# Designing a minibinder against a Sphingomonas MoaD/ThiS family protein

The target was a MoaD/ThiS family protein from Sphingomonas, one of a group of small sulfur carriers with a ubiquitin-like fold.

Target sequence: MKVLFYGRLAEAIAPELEVDARPGCSVAELRTMLAAEHPEAGPVLRSKRVRTCVGHAFVPDDYRLATADTVEFLSPVSGG

The starting design, a 76-residue minibinder: SEKSELIEKEIRLARLLKLIIENGGDEDEFRNVIKKMPPKIRSIFLSAVEELKNGKDKSEVLKKINKIIEKILEEQ

The two are predicted to dock like this:
Amino acid sequence: MKVLFYGRLAEAIAPELEVDARPGCSVAELRTMLAAEHPEAGPVLRSKRVRTCVGHAFVPDDYRLATADTVEFLSPVSGG
Amino acid sequence: SEKSELIEKEIRLARLLKLIIENGGDEDEFRNVIKKMPPKIRSIFLSAVEELKNGKDKSEVLKKINKIIEKILEEQ
């Protein structure tokens, strides 16, 4: 599946990434996988302020992902 | 094609901006989306977000963004 990152996550990981995740993987499981693979982004990935968009909607962390989904993580920039 | 991919990116980013507006997003979220846009369309979306900050009704700002999306599709 394709994963897109915004804000600090884009800087810490990449603007986009292809992730080989099992069908039915939850958003929470995806955050855990990405944090393990990118330890420097772990604190941001674990932040409850990072919103997840799939399709045209924000989804909760228990949302189950399909292989055709594009998952977008929106990290806020602190300060300002 | 590269042109088709650019238009898809522009539309995706504009739709994400709409979603953030609809759900009461903060200014950092707006900026993080807009800065991924190609330079030629950034000012148009910045203007729309500025109107929202100045108290313009959400539905009016969303209508503007919809018109910008339509224009992007036409200019392909």

The site lay across the target's strands, which carry L4, Y6, R51, C53, E72 and L74, and took in the neighbouring loops and the C-terminal tail. The binder faced it with helices 1 and 2. Each candidate was made from the running best and compared with it. All structures and binding changes described here were predicted by computation, and none was observed experimentally.

## 1. R12S

Binder R12, in helix 1, packed against target L4, hydrogen-bonded to Y6 and formed a salt bridge with E72. With R12S in place, the binder was predicted to hold the target far more loosely. No reliable bound arrangement emerged. Serine is uncharged and probably too short to reach these partners.

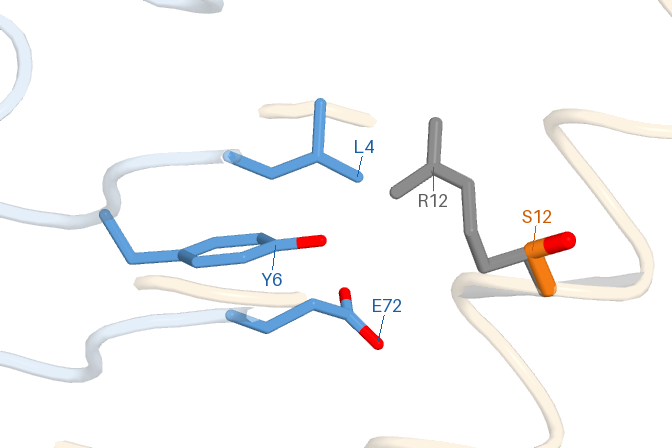
R12S laid onto the earlier design's pose near target L4, Y6 and E72, with the old side chain gray, the new one orange and target residues blue. Dashes in these pictures mark polar contacts in a single prediction; only those that persist from model to model count as bonds in the text.

## 2. L13V and K36F

Binder L13 in helix 1 and K36 in helix 2 both rested on target Y6, and K36 also hydrogen-bonded to the backbone of F5. The model suggested that the pair hindered recognition of the target. It could not place the binder with confidence. Valine shortens one contact and phenylalanine cannot donate the hydrogen bond, so either could have been responsible.

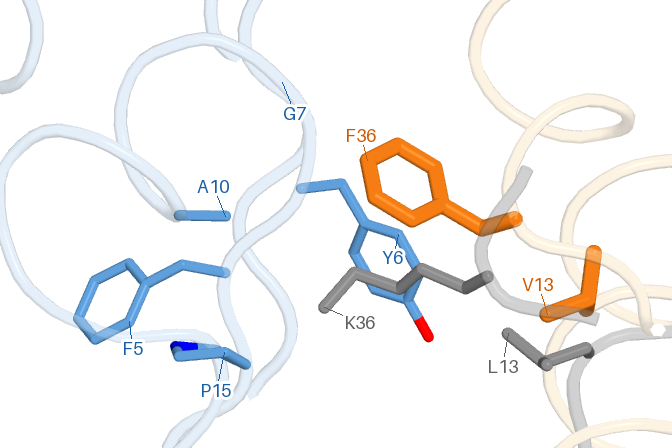
L13V and K36F with target F5, Y6, G7, A10 and P15.

## 3. L6I

Binder L6, in helix 1, had no lasting contact with the target. The L6I candidate was about level with the running best in predicted binding and was not kept. Isoleucine also stayed clear of the target, as might be expected of a conservative replacement outside the interface.

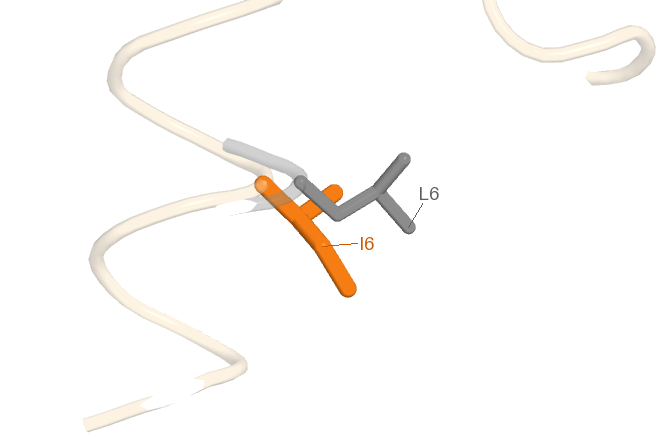
L6I, with no target residue close enough to be drawn.

## 4. K9R

Binder K9, also in helix 1, made no persistent target contact. Computed binding for K9R was on par with the running best, which stayed in place. Arginine kept the charge and found no partner. Binder R12 lost its hydrogen bond to target Y6, suggesting that this bond mattered little by itself.

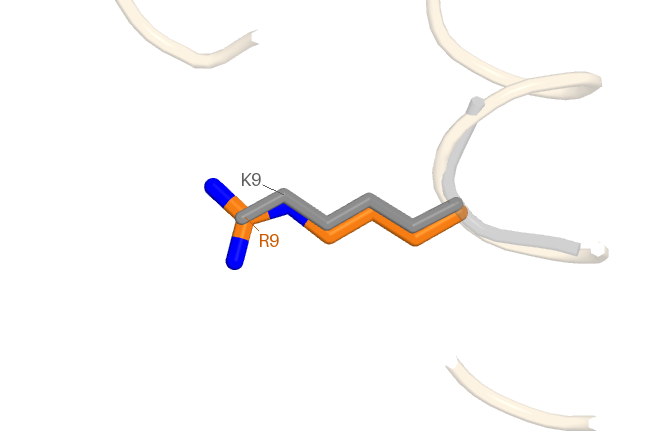
K9R, with no target residue near enough to show.

## 5. L16N

Binder L16, in helix 1, lay against target Y6, C53 and L74. Once it became asparagine, the binder was expected to bind much more loosely. The model found no dependable pose. Burying a polar amide on this largely nonpolar patch would probably mean shedding water without gaining hydrogen bonds in return.

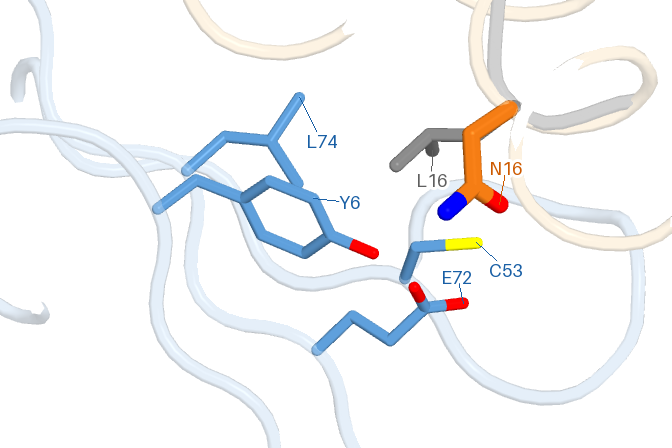
L16N laid onto the earlier design's pose near target Y6, C53, E72 and L74.

## 6. K36R

Binder K36 lay on target Y6 and donated a hydrogen bond to the F5 backbone. The model indicated that K36R enhanced recognition, and this candidate became the running best. Arginine kept both contacts and added packing and a backbone hydrogen bond at target P15, although binder N32 lost its bond to the target S75 backbone. The longer reach and extra donors may explain the gain over lysine in this setting.

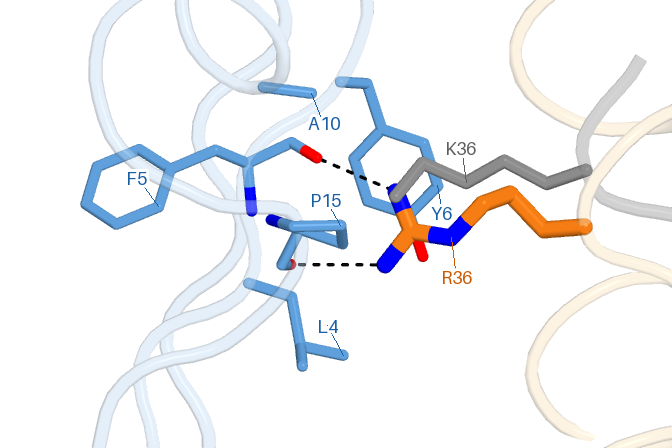
K36R with target L4, F5, Y6, A10 and P15.

## 7. N23A and R36A

Binder N23, in helix 1, touched target F58 and hydrogen-bonded through its backbone to R51, while binder R36 engaged target F5, Y6 and P15. The double alanine candidate was a weaker predicted binder than the running best. The alanines still touched F58 and Y6, but both positions lost their hydrogen bonds. Binder R15 and L19 also slipped off target H56 and C53, respectively, while binder N32 regained its bond to S75. The cost could not be assigned to either replacement.

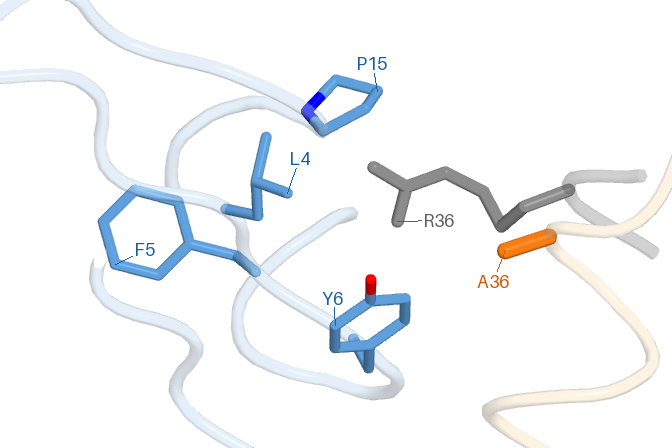
R36A with target L4, F5, Y6 and P15.

## 8. N32Y and R36I

In helix 2, binder N32 rested on target G7, and R36 spanned target F5, Y6 and P15. Modelled binding for this pair was comparable to the running best, and neither replacement was carried forward. Tyrosine covered target Y6, G7 and V77 and bonded to the G7 backbone, while isoleucine kept only Y6. Binder R12 traded its salt bridge with target E72 for packing, and binder L16 lost target C53 and L74. Gains and losses may have cancelled.

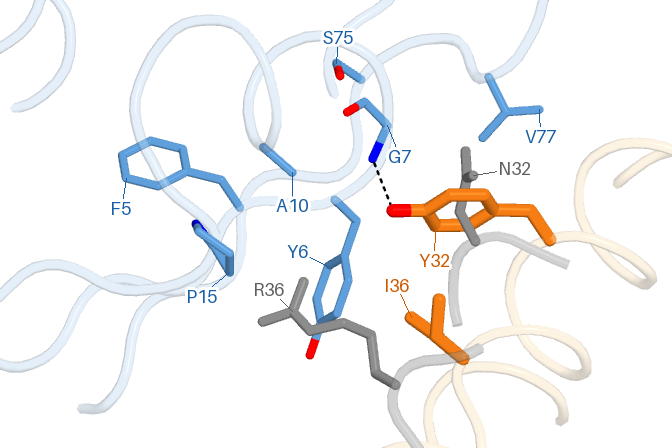
N32Y and R36I with target F5, Y6, G7, P15 and V77.

## 9. L16W

Binder L16 occupied the patch formed by target Y6, C53 and L74. With tryptophan there, the binder was predicted to attach far more loosely. No trustworthy pose was obtained. The large, rigid ring probably did not fit. Taken with L16N, this suggested that the position needed the right size as well as nonpolar character.

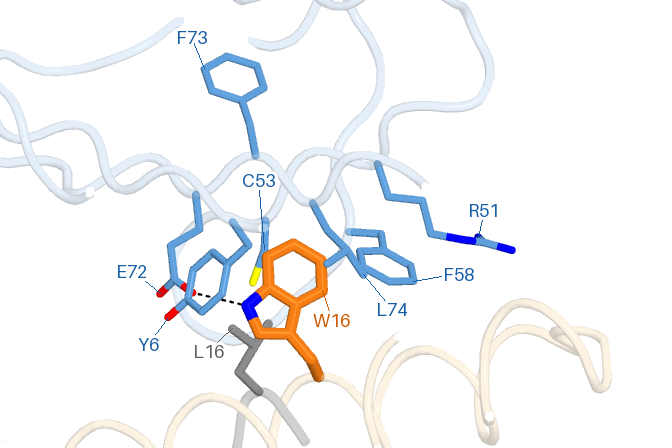
L16W with target Y6, C53, F58, E72 and L74.

## 10. N32A

Binder N32 sat against target G7. According to the model, N32A improved recognition, and it joined R36 in the running best. Alanine only grazed the target, but binder D28 now packed on target P76 and made a backbone-to-backbone hydrogen bond with V77. Binder E29 gained contact with target L74 as binder L16 lost it. Replacing a polar amide with a helix-favoring residue may have let helix 2 settle against the target's tail.

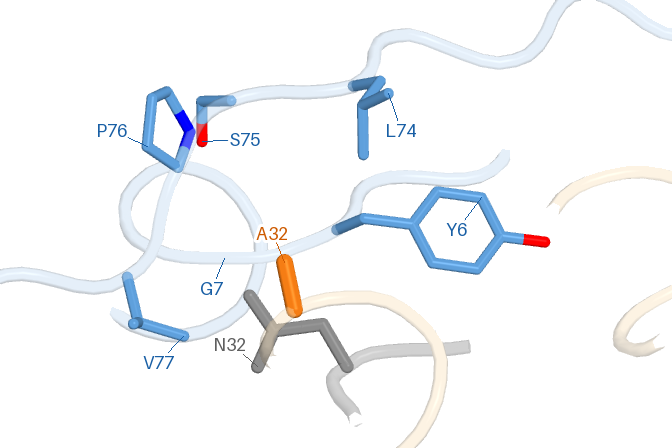
N32A with target Y6, G7, L74, S75, P76 and V77.

## 11. R15L and L16Y

In helix 1, binder R15 only brushed target H56, and L16 packed against target Y6 and C53. This candidate was a much weaker predicted binder than the running best. Its placement on the target was uncertain. Tyrosine may have crowded the patch, as tryptophan seemed to, but the loss of arginine could also have contributed.

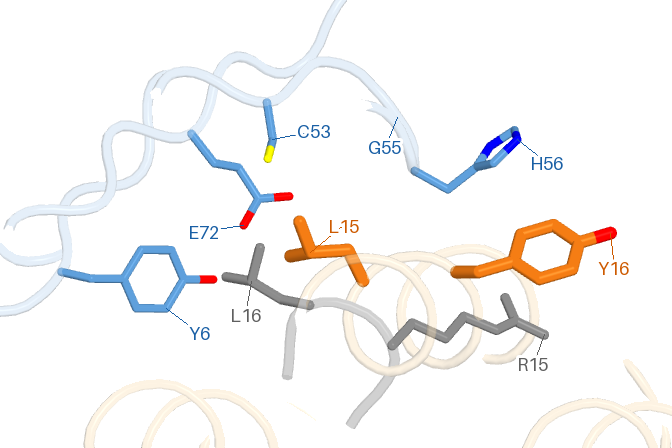
R15L and L16Y with target Y6, C53, H56 and E72.

## 12. L19F and D26R

Binder L19, in helix 1, touched target C53, H56, A57 and F58, and binder D26, in a loop, formed a salt bridge with target R49. Computed binding for the pair fell far below that of the running best. Phenylalanine lost C53, and binder R12, L16 and I20 each lost a packing contact, though I20 picked up target F58. Arginine bonded to the R49 backbone but put positive charge beside target R49 and R51. Repulsion and disturbed packing were both plausible causes.

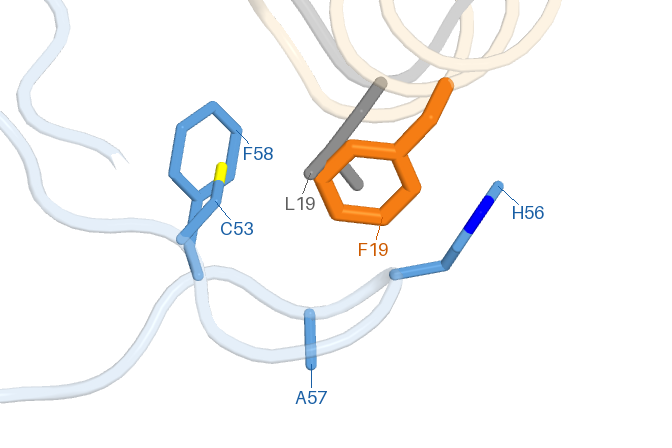
L19F with target C53, H56, A57 and F58.

## 13. D28G and E29Y

In helix 2, binder D28 touched target P76 and paired with the V77 backbone, while binder E29 touched target L74 and formed a salt bridge with R51. With both replacements, the binder was predicted to bind more tightly, and both were carried forward. Glycine kept the backbone bond. Tyrosine packed among target R49, R51, L74 and P76 and hydrogen-bonded to R49 and its backbone, while binder R31 reached target V77. This broader contact may have outweighed the lost salt bridge, although the two replacements shared the credit.

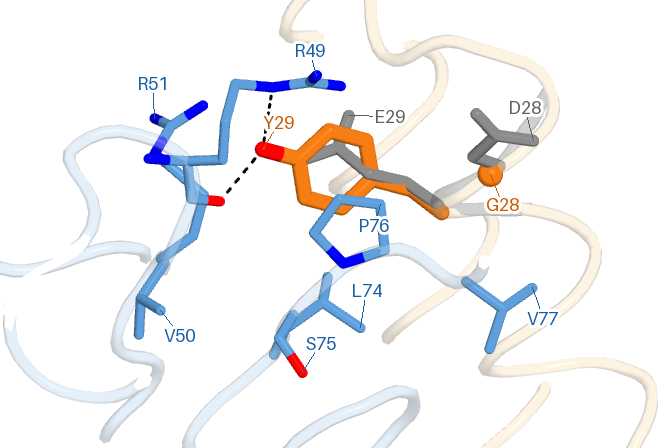
D28G and E29Y with target R49, R51, L74, P76 and V77.

## 14. R15L

Binder R15 made only glancing contact with target H56. The model suggested that R15L alone severely hindered recognition. Leucine packed on H56 and binder Y29 gained target S75, but binder R12, Y29 and R31 lost packing on target L4, R49 and V77, respectively. These scattered changes did not readily explain so large a drop. The result did caution against blaming L16Y alone for candidate 11.

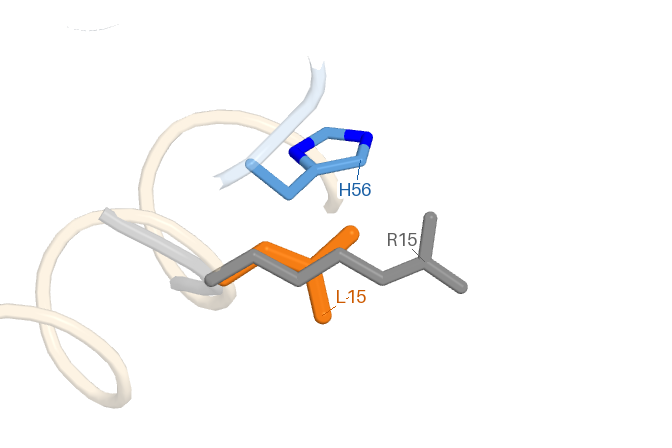
R15L with target H56.

## 15. Y29W

Binder Y29 lay among target R49, R51, L74 and P76, with hydrogen bonds to R49. The Y29W candidate was expected to be a weaker binder than the running best. Tryptophan kept all of those packing partners but lost the hydrogen bonds, which suggested that tyrosine's hydroxyl contributed something beyond aromatic bulk.

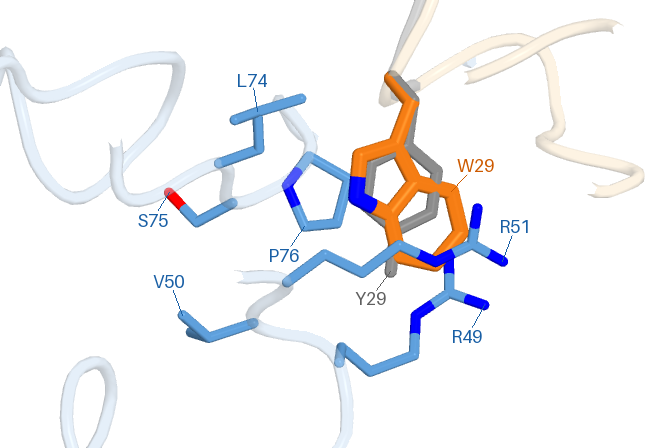
Y29W with target R49, R51, L74 and P76.

## 16. R12K and L19I

Binder R12 now packed on target L4 and E72, and binder L19 on target C53, A57 and F58. Predicted binding after these two conservative replacements was weaker than that of the running best. Lysine scarcely reached its neighbours, and isoleucine touched target H56 and F58 but lost C53 and A57. Keeping charge and hydrophobicity was apparently not enough, with shape likely mattering at one or both positions.

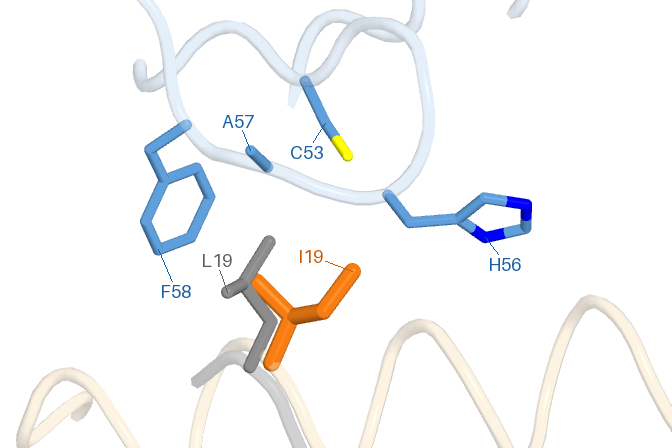
L19I with target C53, H56, A57 and F58.

## 17. G28E and R36G

Binder G28 paired with the target V77 backbone, while binder R36 bonded to the target F5 backbone and lay on Y6 and P15. With both changed, the binder was computed to bind far more loosely. The pose shifted, leaving glutamate without a stable contact and glycine barely reaching V77. Binder D26 switched its salt bridge from target R49 to R51. Helix 2 had lost two attachment points, and glycine may also have destabilized it, but the effects could not be separated.

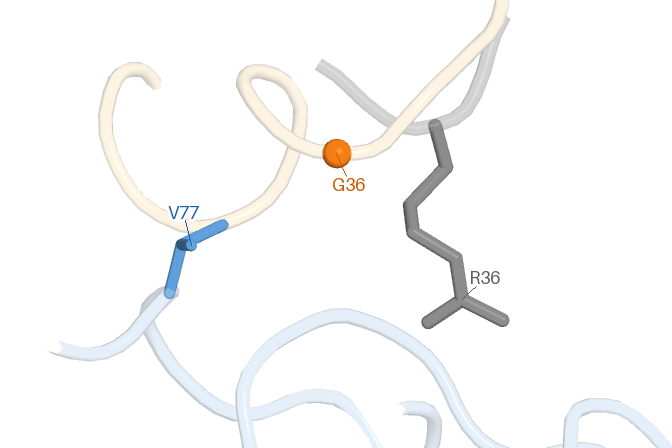
R36G with target V77, the old binder laid onto the new pose.

## 18. D26N and Y29A

Binder D26 formed a salt bridge with target R49, and binder Y29 bonded to that same arginine while packing on it, R51, L74 and P76. The model indicated that this pair greatly impaired recognition. Both new residues merely skimmed the target, and binder R31 lost target V77. Removing the charge and the ring together left R49 without either partner, a likely reason for the drop.

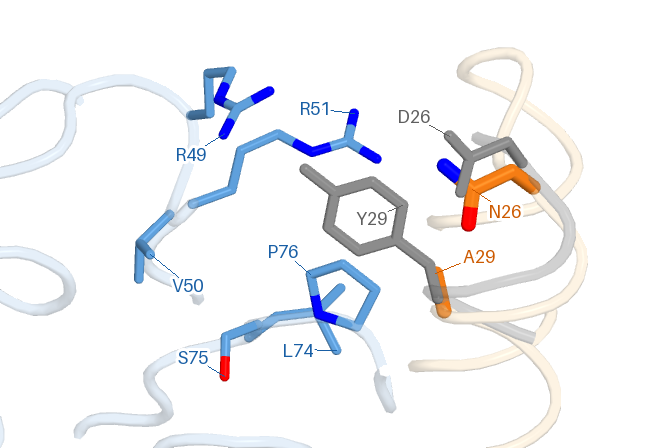
D26N and Y29A with target R49, R51, L74 and P76.

## 19. R36V

Binder R36 contacted target Y6, P15 and the F5 backbone. The R36V candidate was about equal to the running best in predicted binding, so arginine stayed. Valine kept only Y6, while binder R31 gained a hydrogen bond to the target G79 backbone. In this background arginine's extra contacts appeared dispensable, perhaps because helix 2 was now better held elsewhere.

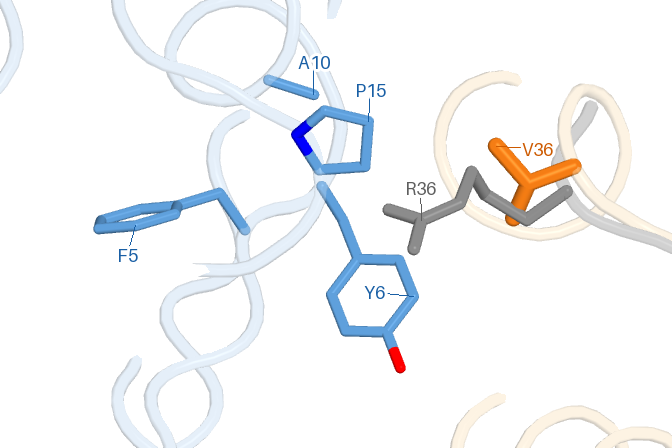
R36V with target F5, Y6, A10 and P15.

## The resulting design

The best design overall was candidate 13, which carried D28G, E29Y, N32A and K36R, all in helix 2. It was predicted to bind far better than the starting design, with a confidently modelled interface.

Final sequence: SEKSELIEKEIRLARLLKLIIENGGDEGYFRAVIKRMPPKIRSIFLSAVEELKNGKDKSEVLKKINKIIEKILEEQ

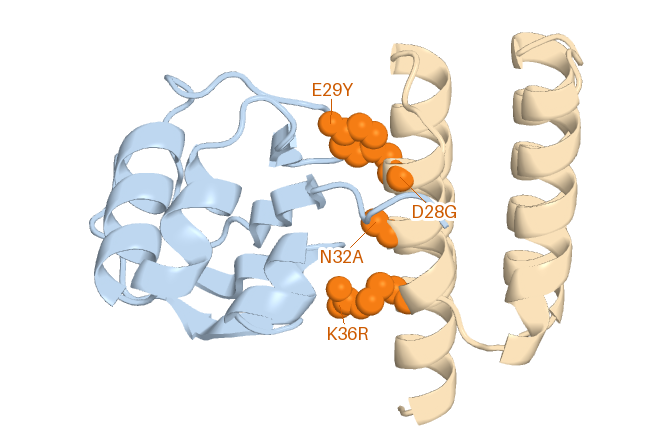
The whole final complex, with the target pale blue, the binder pale orange and the side chains that differ from the start as orange spheres.

## What the predictions favored for this target

On helix 1, the predictions favored the original residues. Binder R12 lay across target L4 and E72, and serine was a poor substitute. Binder L16, on target Y6 and C53, appeared to need a medium-sized nonpolar side chain, with polar and bulky aromatic residues best avoided. Binder R15 was worth keeping despite its faint contact. Binder L13 and L19 completed the packing on target Y6 and around F58, although they were only changed in pairs.

Around target R49 and R51, the predictions favored tyrosine at binder position 29, offering both a ring and a hydroxyl, and aspartate at 26. Candidates that removed or reversed that charge fared badly, though each carried a second replacement. Near the target's tail, alanine was preferred to asparagine at binder position 32, and the better designs kept a backbone bond from binder position 28 to target V77.

Binder position 36 was more forgiving. Arginine improved on lysine and valine later matched arginine, with all three covering target Y6. The predictions thus favored keeping helix 1 intact and refining the fit of helix 2 against the target's arginines and tail.